Mutational analysis of a minibinder against a plasmid replication protein C domain

The starting design was a 65-residue minibinder with two main helices, and it had no reliable placement on its target, the plasmid replication protein C C-terminal domain-containing protein from Hyphomicrobiales. All structures and effects on binding were computed with a predictive model, and none was measured.

Target: MLQACPQITDYGPGGRIDNWRDLMAAAVVVRTMLGVSSSAYEEACMAMGWENAATVIACILERGGHINSAGGYLRDLTRRTERGEFAVGPMLMALARGSVPGSRLVG

Starting design: MTEEELKELALKLQVRVAFKRSREYGEAIKSGASEEIVEFRRQRYINSLQFFDKFLKEVYKSANN

Predicted complex (target, then binder):
């Protein structure tokens, strides 16, 4: 997962991520810098769990500026998770390929 | 932690990250790394500056209110 999303490592404590706690700490900082509200992040955590929500933040960071509204995107993924229609794995695989998730969003 | 405290931390870390990526880019040039590696490091550095600029504008706008 950090292999697909290496950028978030720089935001970990001491500039690295050694465990899930480090990833969660980095994700809070990164979601703030992406403009994702605390409420949107908390809803994602409730829907998919802390580990998955932090991983999604890492993925959004890695996709860079092509995501116009990170908060809106996260809320959409939260709703899909609640319907059983989202899993982090395929998102990570798409990033590892460097392909299509941006074109699928049309946005 | 308050949202204001998180914004301050985010700014400080973005500065740290931008500096780190600038150093990595400079080291790739100095060590004679391939053009592909140098361009990768350059893009990561530019990306960090773009996020910093966007976030700083949002924080600056709030401070002026």
């Amino acid at each position: 997962m950090l292999q697909a999303c290496p950028q978030i490592t720089d935001y970990g404590p001491g500039g690295r991520i050694d465990n899930w706690r480090d990833l969660m700490a980095a994700a809070v900082v990164v979601r703030t810098m992406l403009g994702v509200s605390s409420s949107a992040y908390e809803e994602a955590c409730m829907a998919m769990g802390w580990e998955n929500a932090a991983t999604v933040i890492a993925c959004i960071l890695e996709r860079g500026g092509h995501i116009n509204s990170a908060g809106g995107y996260l809320r959409d993924l939260t709703r899909r998770t609640e319907r059983g229609e989202f899993a982090v794995g395929p998102m990570l695989m798409a990033l590892a390929r460097g392909s299509v998730p941006g074109s699928r969003l049309v946005g | 932690m308050t949202e204001e405290e998180l914004k301050e931390l985010a700014l400080k870390l973005q500065v740290r990250v931008a500096f780190k990526r600038s150093r990595e880019y400079g080291e790739a040039i100095k060590s004679g790394a391939s053009e592909e590696i140098v361009e990768f490091r350059r893009q990561r550095y530019i990306n960090s500056l773009q996020f910093f600029d966007k976030f700083l504008k949002e924080v600056y706008k709030s401070a002026n209110n």

Each mutant was built on, and compared with, the best design so far. Mutated positions always belong to the binder.

The first mutant, p.Arg44Leu, replaced a helix 2 arginine with no assignable contacts. It was predicted to be neutral and was not retained. Leu44 lay against target Gln7, but this nonpolar contact apparently offered no net advantage.

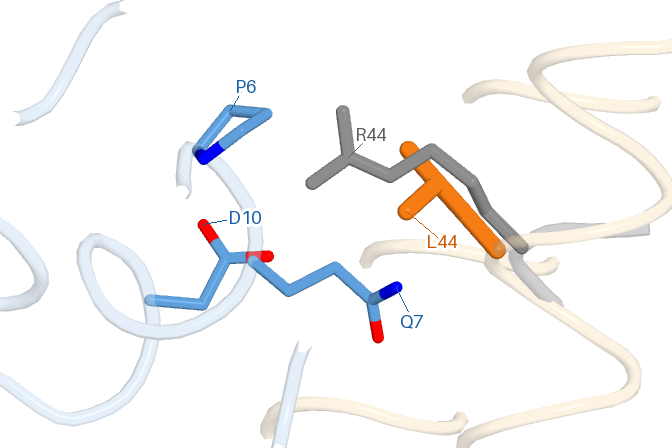
Binder p.Arg44Leu near target Pro6, Gln7 and Asp10, with the old side chain gray, the new one orange and target residues blue. Only one of the repeated predictions is pictured each time, with dashes for its possible hydrogen bonds; the text goes by what most predictions agree on, which may be fewer bonds.

The same arginine had its charge reversed in p.Arg44Glu. The prediction was deleterious. The binder remained without a definite position, so contacts could not explain the result.

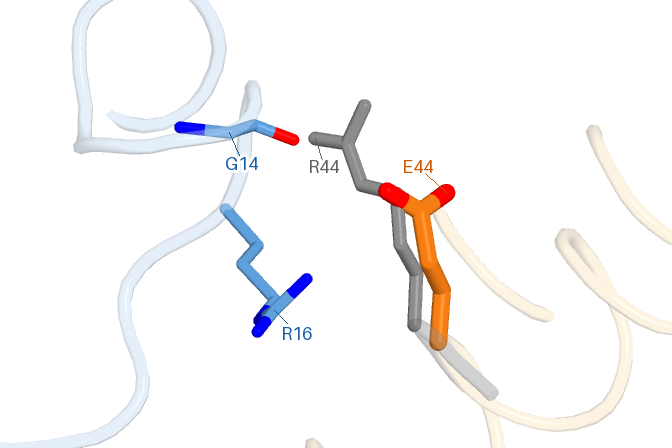
p.Arg44Glu near target Gly14 and Arg16, with the old binder superposed on the new pose.

In p.Ala10Ile + p.Leu13Phe + p.Arg21Leu + p.Phe51Tyr, three helix 1 residues and one in helix 2 were replaced, none with established partners. The combination was predicted to be deleterious. Docking stayed uncertain, and no single mutation could be blamed.

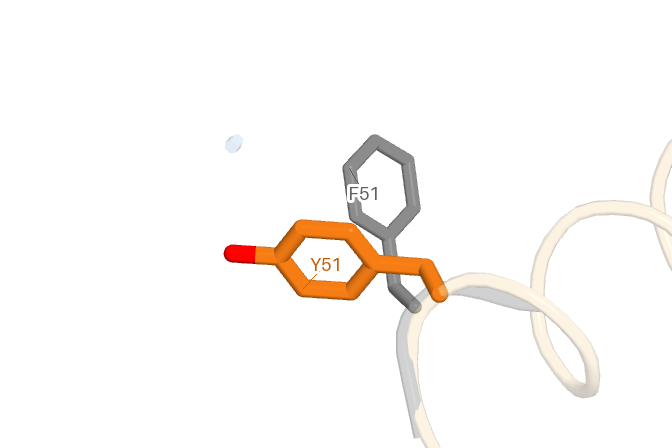
p.Phe51Tyr, with the old binder superposed on the new pose and no target residue near enough to draw.

The mutant p.Ala10Leu + p.Val17Ala + p.Lys20Arg + p.Phe55Tyr also altered residues of unknown contact in both helices. A deleterious effect was predicted, again without an interface reliable enough to interpret.

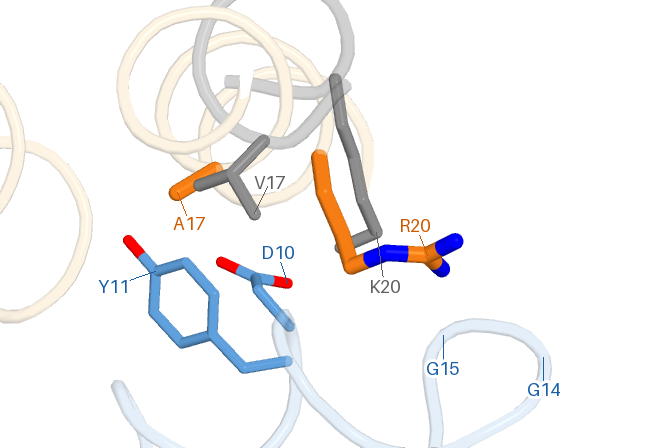
p.Lys20Arg and p.Val17Ala near target Asp10, Tyr11, Gly14 and Gly15.

Next, p.Leu6Ala + p.Gln14Glu + p.Val17Ala + p.Phe55Leu shrank three hydrophobic side chains and added an acid, all at sites without known partners. This set was predicted to be deleterious. Lost nonpolar surface may have mattered, but no dependable pose was available to show it.

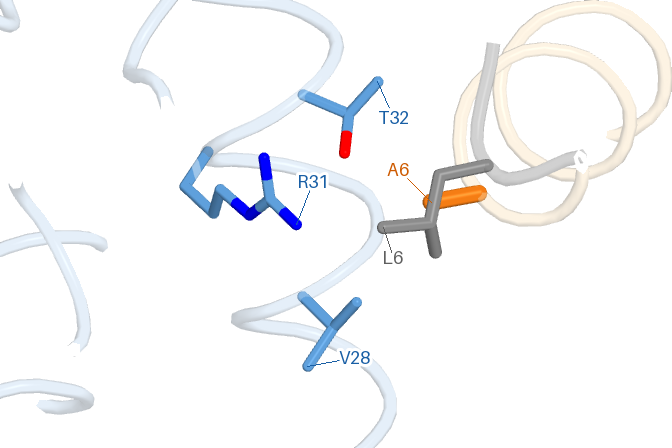
p.Leu6Ala near target Val28, Arg31 and Thr32.

Late in helix 2, p.Glu58Arg turned a glutamate with no defined contacts into a cation. The change was predicted to be beneficial, and this mutant became the best design so far. The binder now had a defined pose, with Arg58 hydrogen-bonding to the backbone of target Met33 and Leu34 and resting against Leu34 and Gly35. A target helix ends there, and its exposed carbonyls probably suited a guanidinium group better than a carboxylate.

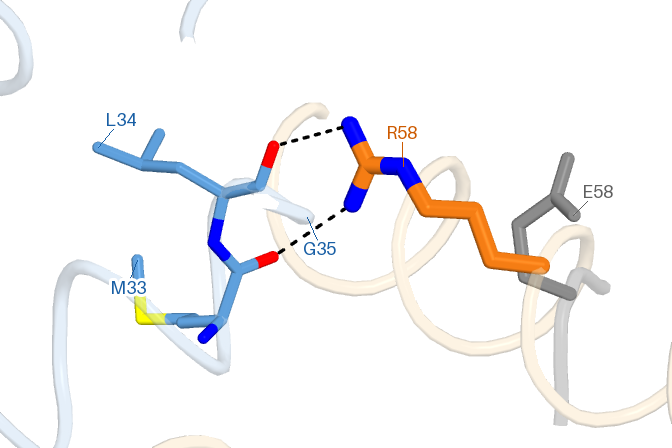
p.Glu58Arg beside target Met33, Leu34 and Gly35.

With Arg58 in place, p.Leu13Trp enlarged a helix 1 residue that touched target Val29. It was predicted to be deleterious. The pose became uncertain, perhaps because the fused indole rings were too broad for the site.

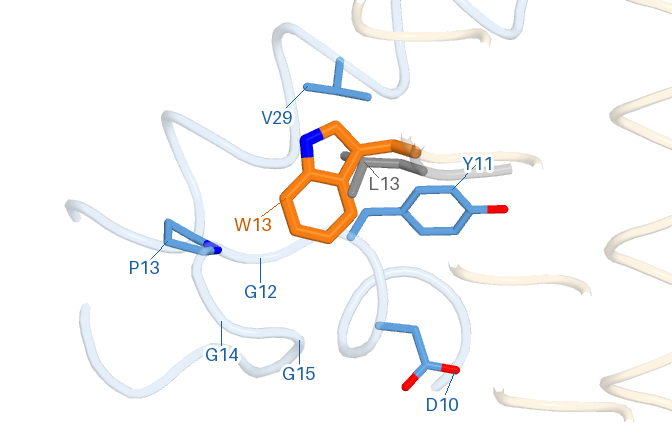
p.Leu13Trp near target Asp10 through Gly15 and Val29.

The mutant p.Glu3Leu + p.Leu13Phe + p.Arg16Glu + p.Arg21Leu was confined to helix 1. Glu3 had formed a salt bridge with target Arg31, Leu13 had touched Val29, and Arg16 had grazed Asp10, Gly12 and Gly15. Arg21 had paired with target Asp10 and hydrogen-bonded to Gln7, including its backbone. The predicted effect was strongly deleterious, and the defined pose disappeared. Removing salt bridges while placing an acid near Asp10 was a plausible cause, although the mutations were not separated.

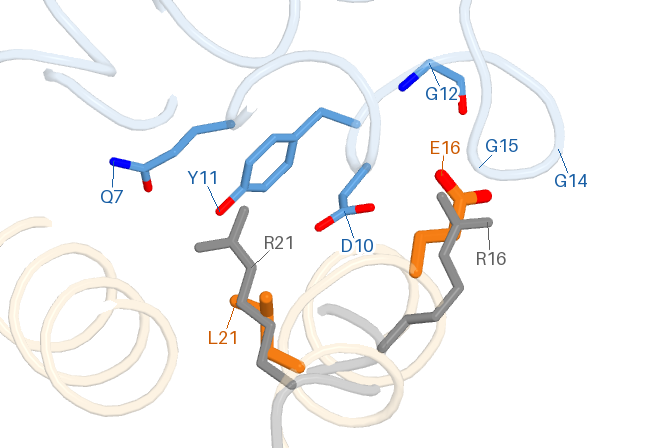
p.Arg21Leu and p.Arg16Glu near target Gln7, Asp10, Tyr11, Gly12, Gly14 and Gly15, with the mutant superposed on the earlier pose.

In p.Val17Ile, a methylene was added to a helix 1 side chain that lay against target Asp10 and Tyr11. This was predicted to be deleterious. The binder could no longer be placed reliably, suggesting little spare room there.

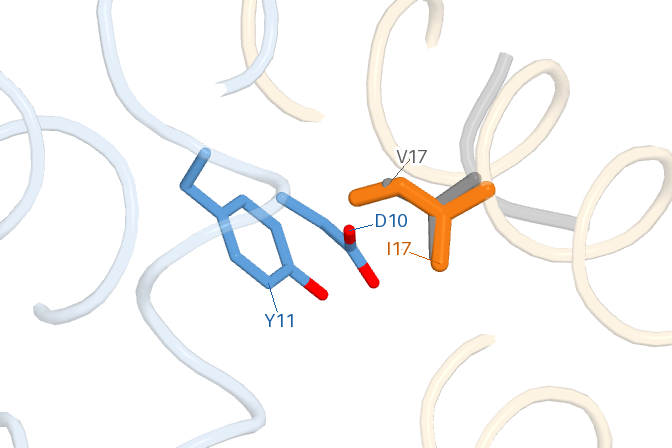
p.Val17Ile beside target Asp10 and Tyr11.

The leucine touching target Val29 was replaced again in p.Leu13Tyr. Predicted to be beneficial, this mutation was carried forward with Arg58. Tyr13 kept the Val29 contact and also reached target Tyr11, while binder Arg16 gained a hydrogen bond to the backbone of Gly12. A single ring may have spanned the site where tryptophan could not fit. Phenylalanine had appeared only in combinations, so the role of the hydroxyl remained unknown.

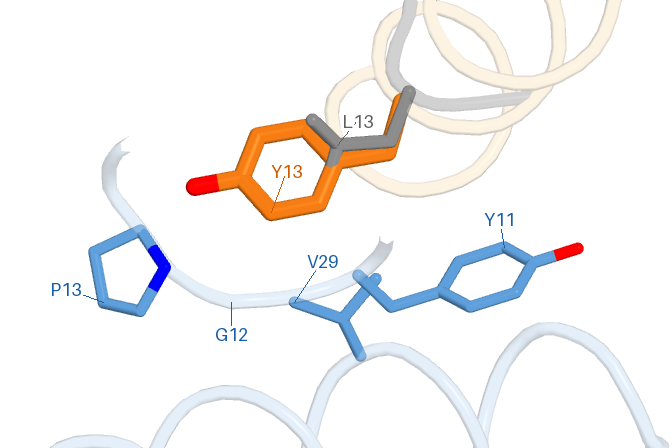
p.Leu13Tyr among target Tyr11, Gly12, Pro13 and Val29.

In helix 2, p.Phe55Met exchanged a ring that rested on target Met33 for a flexible chain. The model predicted a strongly deleterious effect. Met55 still touched Met33, and binder Gln14 gained a hydrogen bond to target Tyr11. However, binder Leu9 left Val29, Arg21 lost its bond to the Gln7 backbone, and Glu24 moved away from the like-charged Asp10. These scattered changes suggested that the rigid ring had helped set the orientation of the whole binder.

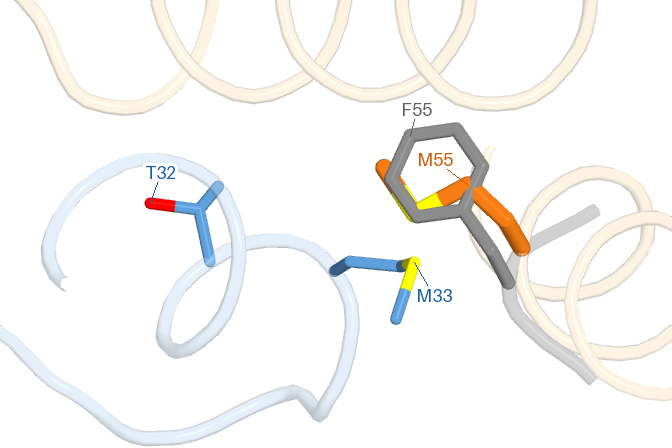
p.Phe55Met beside target Thr32 and Met33.

The mutation p.Arg58Tyr removed the arginine that bonded to the backbone of target Met33 and Leu34. It was predicted to be deleterious. Tyr58 touched only Gly35, and binder Leu6 lost contact with target Thr32. The phenol apparently could not replace the charged hydrogen-bond donor.

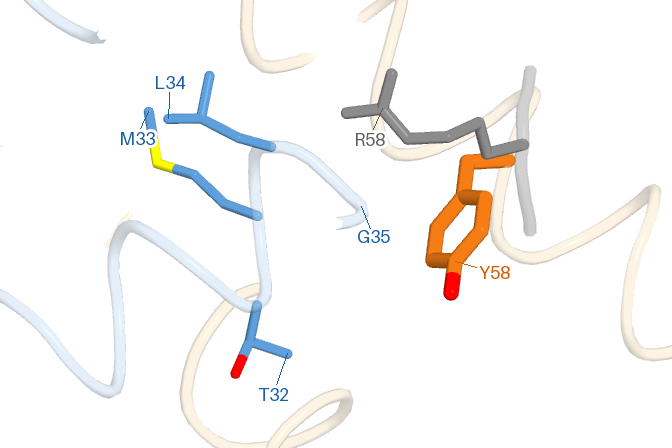
p.Arg58Tyr near target Thr32, Met33, Leu34 and Gly35.

With p.Val17Pro, proline replaced the valine adjoining target Asp10 and Tyr11. The prediction was strongly deleterious, and no trustworthy pose remained. Proline lacks a backbone amide hydrogen and probably distorted the middle of helix 1.

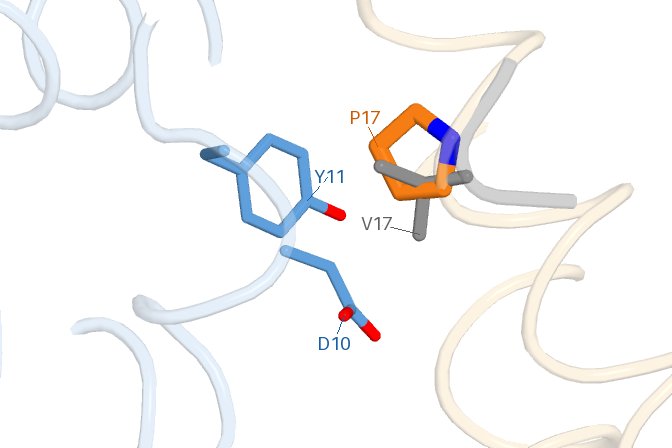
p.Val17Pro near target Asp10 and Tyr11, with the mutant superposed on the earlier pose.

Near the start of helix 1, p.Glu3Gln neutralized the salt-bridge partner of target Arg31. This substitution was predicted to be deleterious. Gln3 made no persistent contact, and binder Leu6 separated from target Val28. Because the two side chains are similar in size, the charge was probably what held this end down.

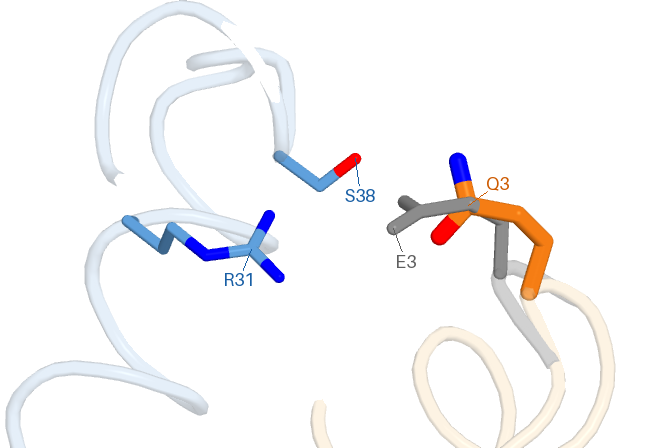
p.Glu3Gln near target Arg31 and Ser38.

In p.Arg58Leu, an aliphatic residue replaced the arginine bonded to the target backbone at Met33 and Leu34. A deleterious effect was predicted. Leu58 only brushed Met33, Leu34 and Gly35. As with tyrosine, hydrophobic bulk seemed a poor substitute for hydrogen bonds.

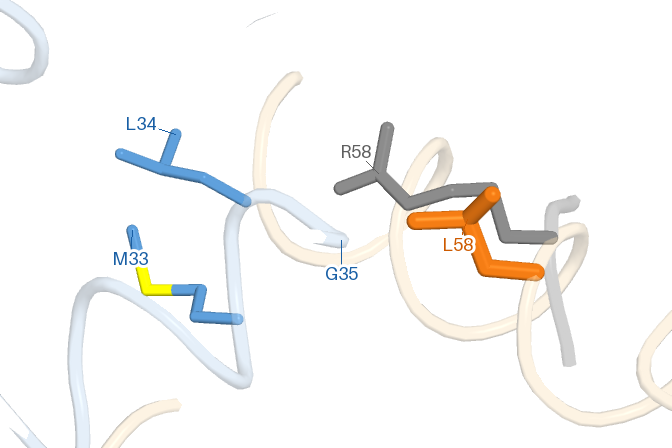
p.Arg58Leu near target Met33, Leu34 and Gly35.

The mutant p.Lys7Glu + p.Val17Ala + p.Lys20Phe + p.Ser48Val changed three sites in helix 1 and one in helix 2. Lys7 had grazed target Thr32, Val17 had touched Asp10 and Tyr11, Lys20 had formed a salt bridge with Asp10, and Ser48 had skimmed Tyr11. The set was predicted to be strongly beneficial and was retained.

The new side chains made little contact: Ala17 rested on target Asp10, while Glu7 grazed Thr32, Phe20 grazed Asp10, and Val48 skimmed Asp10 and Tyr11. Elsewhere, binder Arg44 and Asn47 settled against target Gln7, and Arg58 gained a hydrogen bond to the Thr32 backbone. Binder Arg21 lost its bonds to Gln7, and Glu24 no longer lay near the like-charged Asp10. The binder had apparently reseated, perhaps helped by a smaller residue 17. No mutation could be credited alone, however, and p.Val17Ala had also featured in two deleterious combinations on the starting design.

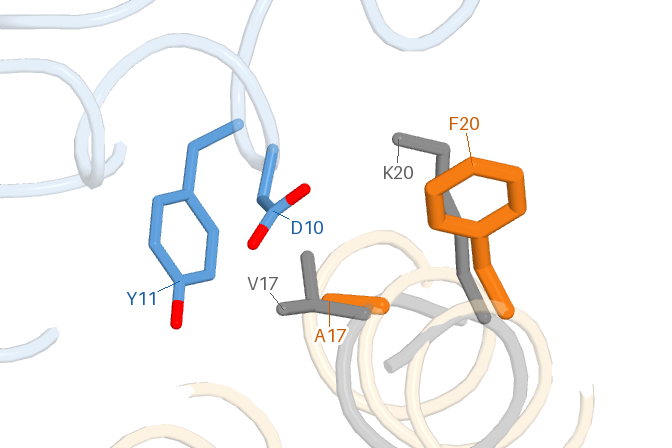
p.Val17Ala and p.Lys20Phe beside target Asp10 and Tyr11.

The best design overall was p.Lys7Glu + p.Leu13Tyr + p.Val17Ala + p.Lys20Phe + p.Ser48Val + p.Glu58Arg. It had a confidently modelled interface and was predicted to be far better than the start.

Final design: MTEEELEELALKYQVRAAFFRSREYGEAIKSGASEEIVEFRRQRYINVLQFFDKFLKRVYKSANN

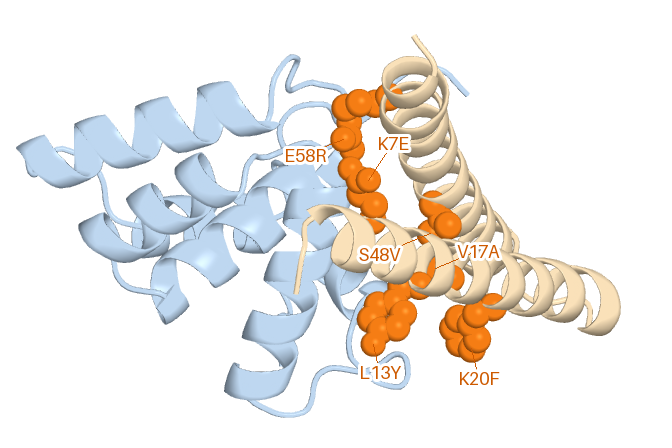
The final complex, with the target pale blue, the binder pale orange and side chains differing from the start as orange spheres.

Overall, the predictions favored a hydrophobic center bordered by charged anchors. In the center, binder Leu6 covered target Val28 and Thr32, Leu9 met Val29, and Tyr13 bridged Tyr11 and Val29. Binder Gln14, Phe51 and Phe55 gathered around target Met33, with Phe51 also reaching Leu34, Leu61 and Gly64. Single aromatic rings were preferred at positions 13 and 55, and the best design had a small residue at 17.

At the edges, the predictions favored an acid at binder position 3 for target Arg31, and arginine at 58 for the backbone around Thr32 and Met33. Target Asp10 formed salt bridges with binder Arg21 and Arg44, while Arg16 bonded to the backbone of Asp10 and Gly12, although these arginines were not individually tested in this pose. The predictions argued against tryptophan at 13, isoleucine or proline at 17, methionine at 55, and loss of the charge at 3 or 58.